The target is GTP pyrophosphokinase from Roseibacillus persicicus.

Target sequence: MNEMEREALVKLAEEIATKAHDGQFRRGGIIPYIEHPRAVVERVAGDHEAEVVAWLHDVIEDTSESAESLIEAGVPEYLVAEVVLLTKTREAVYDQYLERIAASPIACRVKIADMLSNLADHPTRKQIRKYARGLLRLTRDSS

Starting binder sequence: GDDDDDDDDEDEDSAALYMIFVLIEHLENSEDEDDQLLAEILKELYEEIMAKGRGNKSVILQVFIIIVEENPDFKAEMKAILEEEQ

A model of the two together, with the target as the first chain:
């Protein structure tokens, strides 16, 4: 895949995420939700696969998009699988969720960036403990 | 390589690690059990940095910088601690 094709794929992911999160806001109600995926993308800049996944990492969890809709829109299936890994289900045990993520280099890199972005956005002390513990697990268990 | 560039980077990392160490001791000595739990987690992160794990040092250091430098509550606590040590 050449540089032009990589840039086009990242742009596609941005467009999908921007449309899917339209009308959603972060806590506090004044910052458009798309600013969170954008911040995560910036933390993985230079890695087009991680950028694609970072743009899309909440679209299945927080919007009407599905793995099928992302594939139909032109996102490569192997990257959609990473978005699925990052999508927490109600029945998932959090430690098992992080364990699966730690086993994937792309998902792990995106999740670390996600946690760092959340730590930088006025976290409560409870959230700091959660993200610090998660980051410890991902950095210790990654391969 | 050039000693000046390498030394400057190591000095900034060491200052950040010192700040985290001071915060950890402060939280560890808190009467609040939630602070004590946070101290335990931060100690484990600190130990991962000191073990110099493959490729993860930069990420763990970013965690400590964010917690200490970019979190208003901890930034205020660190400022107070450092002024007391003066």
């Amino acid at each position: 895949m050449n540089e032009m094709e990589r840039e086009a794929l990242v742009k596609l992911a941005e467009e999908i995420a921007t449309k899917a999160h339209d009308g959603q806001f972060r806590r506090g109600g004044i910052i458009p939700y798309i600013e969170h995926p954008r911040a995560v993308v910036e933390r993985v800049a230079g890695d087009h696969e991680a950028e694609v996944v970072a743009w899309l990492h909440d679209v299945i969890e927080d919007t009407s998009e599905s793995a099928e809709s992302l594939i139909e829109a032109g996102v490569p299936e192997y990257l959609v699988a990473e978005v699925v890994l990052l999508t927490k289900t109600r029945e998932a045990v959090y430690d098992q969720y992080l364990e699966r993520i730690a086993a994937s280099p792309i998902a792990c890199r995106v999740k670390i960036a996600d946690m760092l972005s959340n730590l930088a956005d006025h976290p409560t002390r409870k959230q700091i403990r959660k993200y610090a513990r998660g980051l410890l697990r991902l950095t210790r268990d990654s391969s | 390589g050039d000693d000046d560039d390498d030394d400057d980077d190591e000095d900034e990392d060491s200052a950040a690690l010192y700040m985290i160490f001071v915060l950890i001791e402060h939280l560890e000595n808190s009467e609040d059990e939630d602070d004590q739990l946070l101290a335990e987690i931060l100690k484990e992160l600190y130990e991962e940095i000191m073990a110099k794990g493959r490729g993860n040092k930069s990420v763990i250091l970013q965690v400590f910088i964010i917690i200490v430098e970019e979190n208003p509550d901890f930034k205020a606590e660190m400022k107070a601690i450092l002024e007391e040590e003066q």

All structures and binding outcomes here are predictions from a model, not measurements.

## Mutant 1

The binder changes K to R at position 52, G to S at position 53 and E to M at position 70. The predicted binding call is a loss, and the starting design stays. Loop residues K52 and G53 have no stable contact with the target, and E70, in helix 3, only grazes target A120. The mutant cannot be placed reliably, so the cause is unclear.

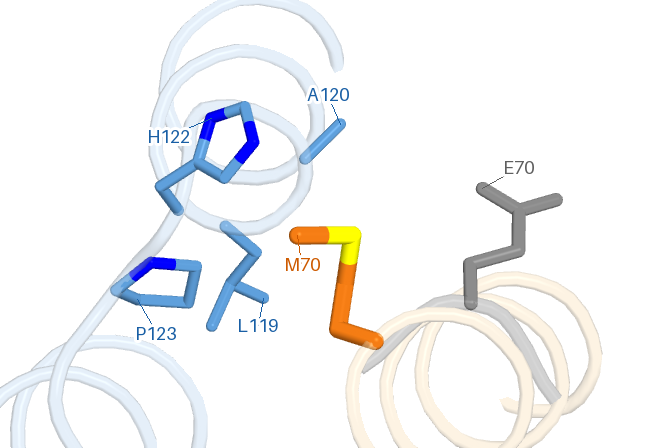
E to M at binder position 70 near target L119, A120, H122 and P123, with the old side chain gray, the new one orange and target residues blue. Only one of the repeated predictions is pictured each time, with dashes for its possible hydrogen bonds; the discussion ignores those that don't recur across predictions.

## Mutant 2

Following L to F at position 38 and V to I at position 59, the binder is predicted to bind much more weakly. Both are dropped. L38, in helix 2, rests against target I128 and R129, and V59, in helix 3, against target I112. Larger side chains may crowd these sites, but there is no dependable pose to check.

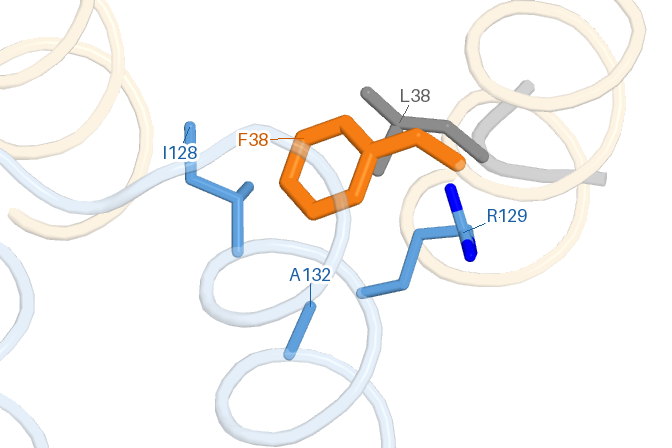
L to F at binder position 38, overlaid on the earlier pose, with target I128, R129 and A132.

## Mutant 3

Adding K to R at position 52 and M to F at position 78 should make binding weaker, so neither is kept. Neither the K52 loop residue nor M78 in helix 4 holds a contact with the target, and the mutant's placement is uncertain. The contacts do not explain this loss.

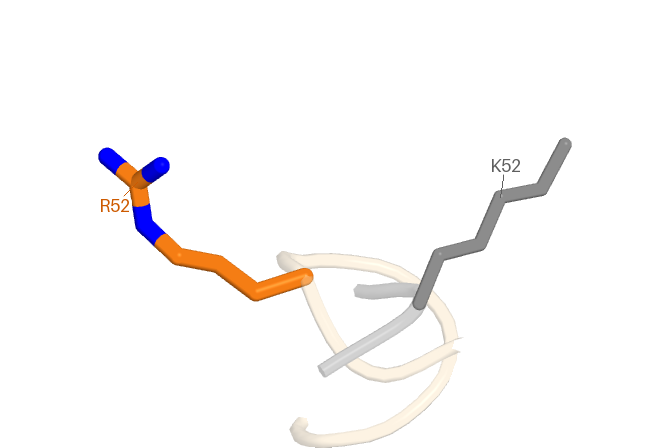
K to R at binder position 52, overlaid on the earlier pose, with no target residue near enough to draw.

## Mutant 4

The predicted call for I to L at position 60 with V to A at position 63 is a large gain, making this the best design so far. Both sit in helix 3. Position 60 moves from target T139 to the hydrophobic pair L135 and L136. V63 packs against target L135, whereas A63 only brushes L116, L119 and L135.

Binder I67 gains target L119 and binder L37 gains R129, while D34 and Q62 lose some packing. A smaller residue at 63 may let the helix settle better against the target's leucines, though the two mutations cannot be credited separately.

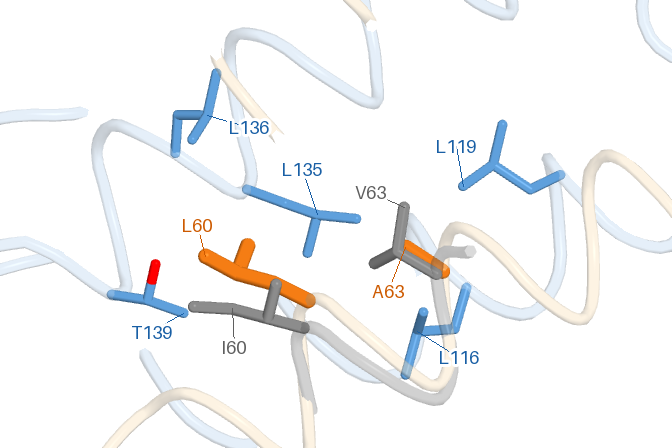
V to A at binder position 63 and I to L at position 60, with target L116, L119, L135, L136 and T139.

## Mutant 5

Following E to L at position 44, A to V at position 63 and F to Y at position 74, the binder is expected to bind much more weakly than the best design so far. None is kept.

The binder adopts a different pose. Position 44, in helix 2, trades a light touch on target L136 for packing on L116. V63 lies against target L119 and A132, and position 74, in helix 4, loses its faint contact with target R125. The extra bulk at 63 could drive the shift, but so could the other mutations.

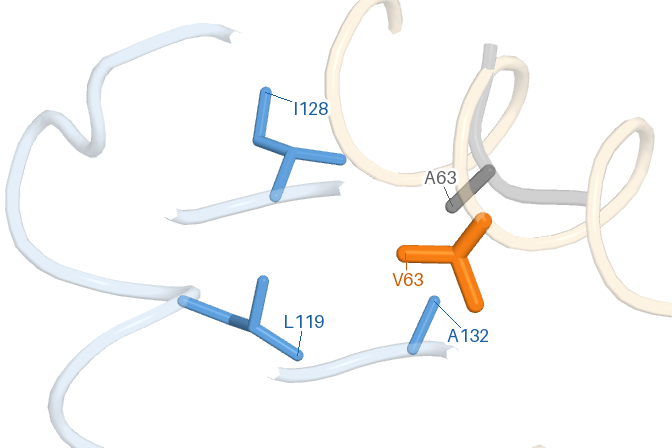
A to V at binder position 63, with the old binder overlaid on the new pose, near target L119, I128 and A132.

## Mutant 6

Adding E to L at position 44 and L to W at position 45 should make binding tighter, and both are carried forward. Where E44 only skims target L136, L44 packs against it, a natural match of two nonpolar side chains. L45 reaches only L136, but W45 also covers target A132 and hydrogen bonds to its backbone. Tryptophan offers both a broad ring and an NH donor, which probably suits this spot.

Binder N71 also gains a hydrogen bond to the backbone of target L119. E48 now packs on target R140, and D34 replaces L37 in packing on R129.

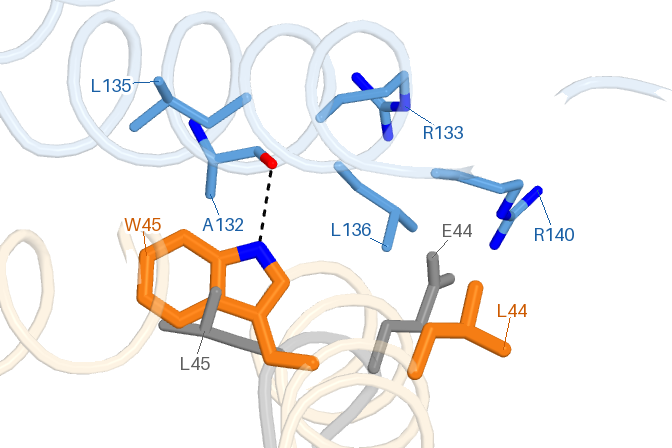
L to W at binder position 45 and E to L at position 44, with target A132, R133, L135, L136 and R140.

## Mutant 7

The modelled binding call for D to V at position 34 with I to T at position 66 is a large loss, and both are discarded. D34, in helix 2, forms a salt bridge with target R129, which valine cannot do. I66, in helix 3, covers target L116, L119 and A120, a nonpolar patch that a smaller, polar threonine should suit less well. Either could matter, as the mutant has no trustworthy pose.

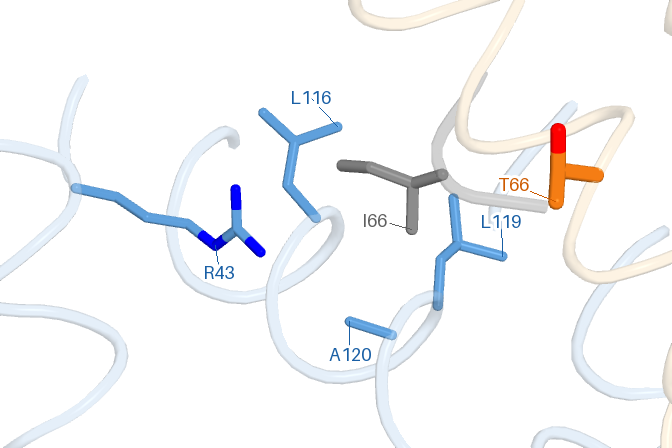
I to T at binder position 66, overlaid on the earlier pose, with target R43, L116, L119 and A120.

## Mutant 8

Following L to E at position 37, S to L at position 58 and I to L at position 66, the binder is predicted to bind more strongly. This becomes the best design so far.

L37 hardly reaches target R129, while E37 forms a salt bridge with target R133, adding another acid opposite an arginine-rich helix. Position 58 makes no lasting contact either way, and L66 covers the same patch as I66. Binder E70 gains packing on target P123, N71 moves its hydrogen bond to the P123 backbone, and N56 bonds to the backbone of target T139. Binder L60 loses target L136. The new salt bridge is a plausible contributor, but it is not tested alone.

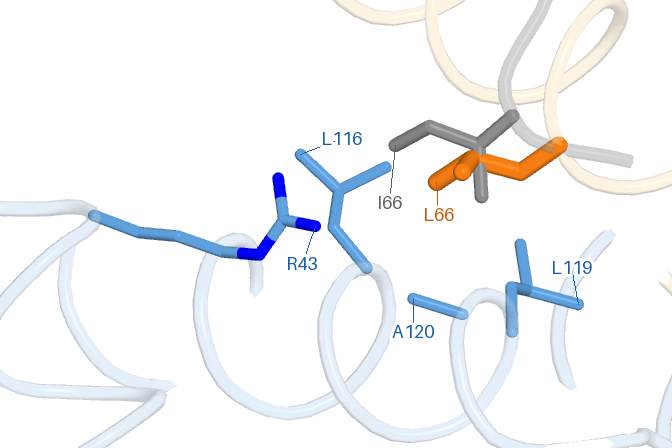
I to L at binder position 66, with target R43, L116, L119 and A120.

## Mutant 9

Adding W to L at position 45 and K to R at position 52 should make binding much weaker, so the best design so far stands. W45 spans target A132, L135 and L136, but L45 keeps only L136 and cannot make the hydrogen bond to A132. Binder E70 and N71 also lose target P123. Position 52 stays off the interface, which points to the tryptophan, although the arginine also appears in earlier weaker mutants.

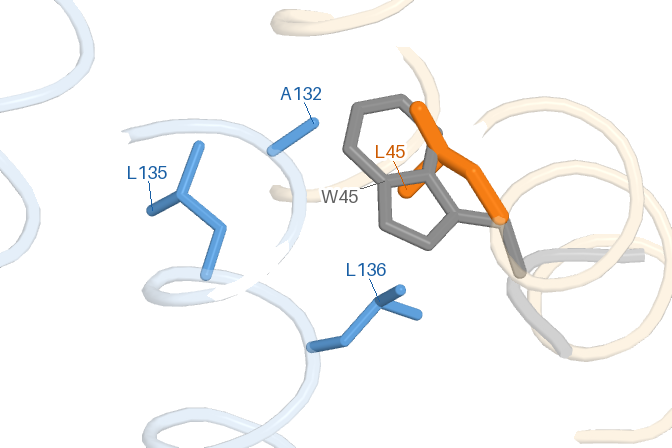
W to L at binder position 45, with target A132, L135 and L136.

## Mutant 10

The predicted call for L to M at position 44 with L to F at position 66 is essentially no change, and neither is adopted. M44 packs on target L136 as leucine does. F66 keeps target L116, L119 and A120 and also reaches R43, while binder I67 loses L119. Both positions appear to accept another sizeable hydrophobic residue.

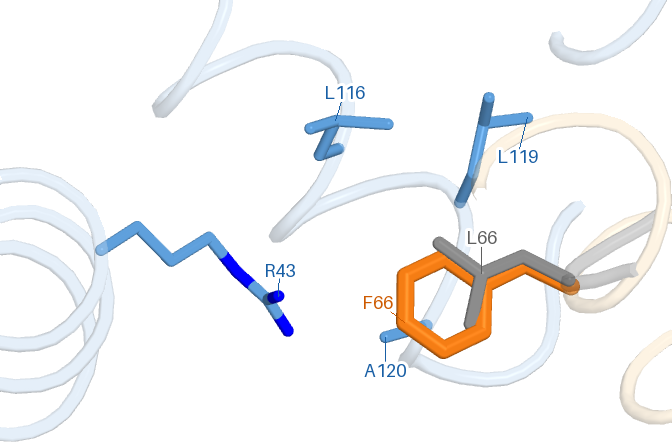
L to F at binder position 66, with target R43, L116, L119 and A120.

## Mutant 11

Following L to F at position 38 and W to L at position 45, the binder is expected to bind far more weakly. Both are dropped. Position 38 keeps target I128 but swaps R129 for R125. L45 still packs on target A132 and L136, yet lacks L135 and the backbone hydrogen bond. Binder E37 switches from target R133 to R129, and I41 loses A132, suggesting that helix 2 sits differently. Each mutation also appears in an earlier large loss, so either may be responsible.

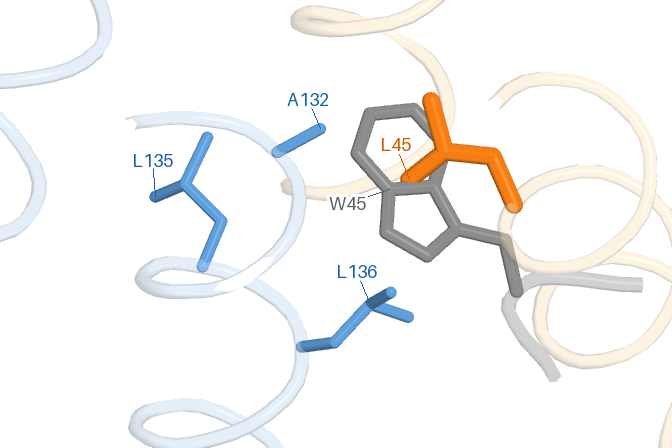
W to L at binder position 45, with target A132, L135 and L136.

## Mutant 12

Adding I to T at position 41 and I to P at position 67 should make binding much weaker, and neither is kept. I41 lies against target A132 and R133, and I67 against L119 and I128. Threonine offers less nonpolar surface, and proline is likely to disrupt helix 3. These reasons rest on chemistry alone, because the model finds no reliable arrangement.

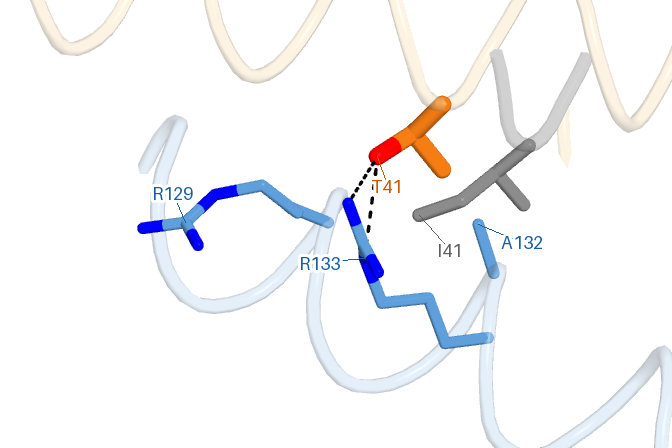
I to T at binder position 41, with target R129, A132 and R133.

## Mutant 13

The computed binding call for L to M at position 60 with E to H at position 70 is a loss, so both are set aside. M60 contacts target L136 in place of L135 and T139. H70 stays on target A120 and hydrogen bonds to its backbone, but gives up P123. The new bond apparently does not make up for the lost packing.

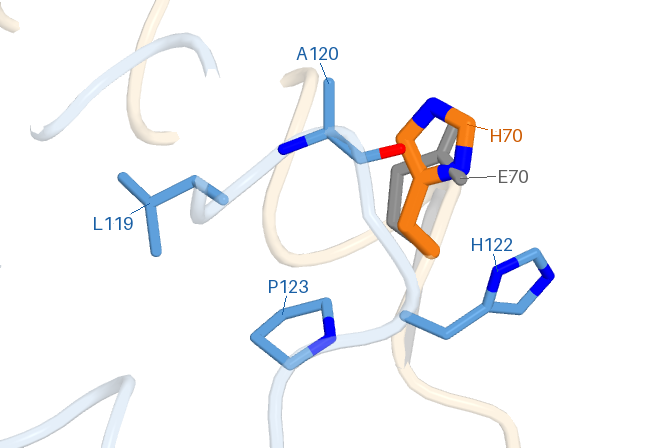
E to H at binder position 70, with target L119, A120, H122 and P123.

## Mutant 14

Following V to Y at position 59 and E to W at position 77, the binder is predicted to bind about as strongly as before. The best design so far is unchanged. Y59 packs on target I112 and T139, just as valine does. In helix 4, W77 forfeits the salt bridge from E77 to target R125, and binder W45 loses L135. That bridge may be dispensable, unless the tyrosine offsets its loss.

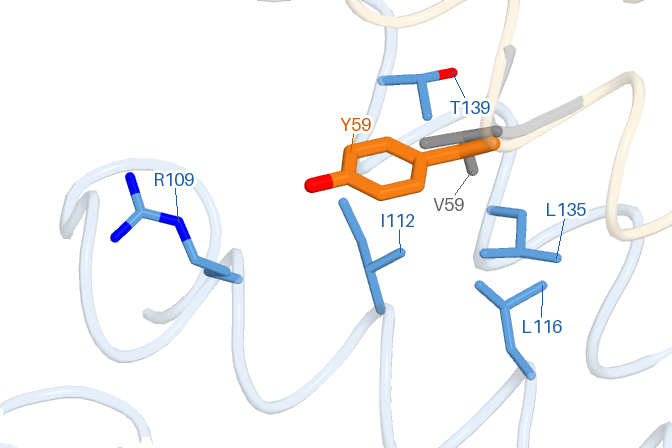
V to Y at binder position 59, with target R109, I112, L116, L135 and T139.

## Mutant 15

Adding D to E at position 34 and A to V at position 63 should make binding much weaker, and both are discarded. E34 preserves the packing and salt bridge with target R129. V63 presses on target L116 and L135, where alanine makes only light contact, and binder V59, L60 and I67 lose target I112, L135 and L119 respectively. Valine probably props helix 3 away from the target, which fits the other mutants at this position.

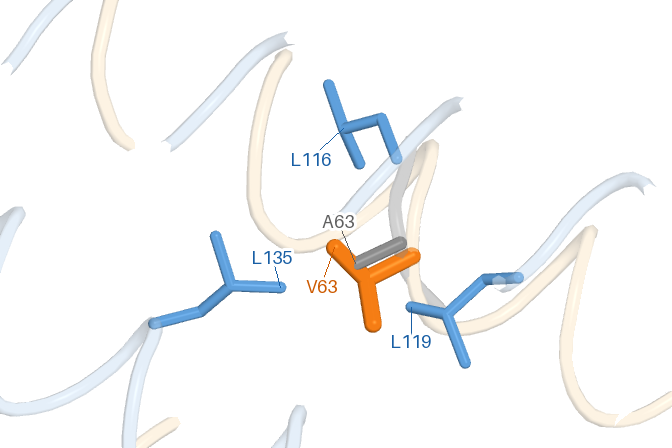
A to V at binder position 63, with target L116, L119 and L135.

## Mutant 16

The predicted call for H to K at position 26, K to R at position 52 and L to I at position 66 is a loss. None is carried forward. Position 26, in helix 1, and position 52 remain off the interface, and I66 touches the same target residues as L66. However, binder N56 loses its hydrogen bond to target T139, and E70 and N71 lose P123. These contacts first appear together in the mutant that introduces L66, so isoleucine's branching may subtly alter how helix 3 sits.

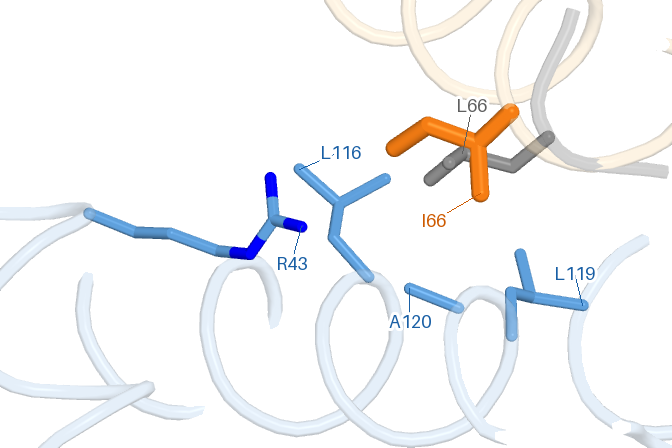
L to I at binder position 66, with target R43, L116, L119 and A120.

## Mutant 17

Following D to N at position 34 and E to Y at position 37, the binder is expected to bind much more weakly, and neither is kept. N34 makes no steady contact and Y37 only grazes target R129, so the salt bridges to R129 and R133 both disappear. Binder E48 also loses its bridge to target R140, and E70 and N71 lose P123. Removing two negative charges opposite these arginines is the likely cause.

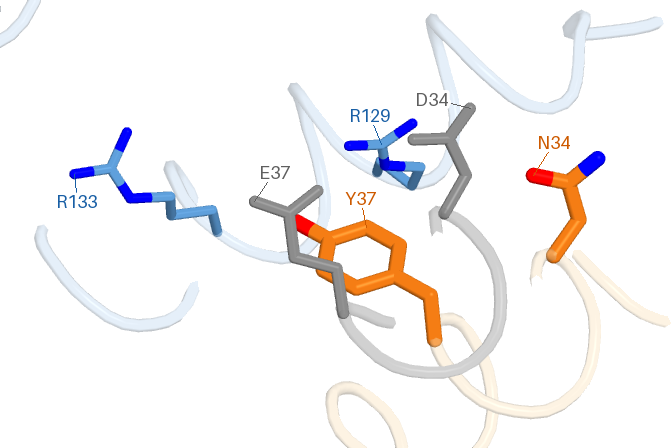
E to Y at binder position 37 and D to N at position 34, with target R129 and R133.

## What the predictions favor

The best design overall is mutant 8, which combines the mutations of mutants 4, 6 and 8 and is predicted to bind far more strongly than the starting design.

Final binder sequence: GDDDDDDDDEDEDSAALYMIFVLIEHLENSEDEDDQELAEILKLWYEEIMAKGRGNKLVLLQAFILIVEENPDFKAEMKAILEEEQ

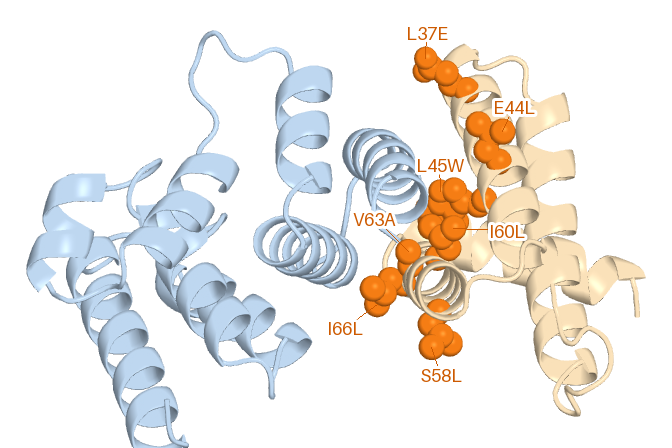
The final complex, with the target pale blue, the binder pale orange and side chains that differ from the start as orange spheres.

The predictions favor a hydrophobic core bordered by acids, though every mutation is tested alongside others. On binder helix 2, they favor W45 against target A132, L135 and L136, with its backbone hydrogen bond, supported by L38, I41 and L or M at 44. On helix 3, they favor L60 on target L135 and T139, a small A63, L or F at 66 over target L116, L119 and A120, and I67 on L119 and I128. Position 59 accepts V or Y.

Around that core, binder D34, E37 and E48 pair with target R129, R133 and R140. Binder D35, D73 and E77 meet target R125, where E77 seems replaceable. Binder N56 and N71 hydrogen bond to the target backbone at T139 and P123, and E70 packs on A120 and P123.

The changes to avoid, judging by the weaker predictions, are valine at 63, leucine at 45, phenylalanine at 38, polar residues or proline in the hydrophobic core, and loss of charge at 34 and 37. Arginine at 52 also occurs only in weaker mutants, for no reason the contacts reveal.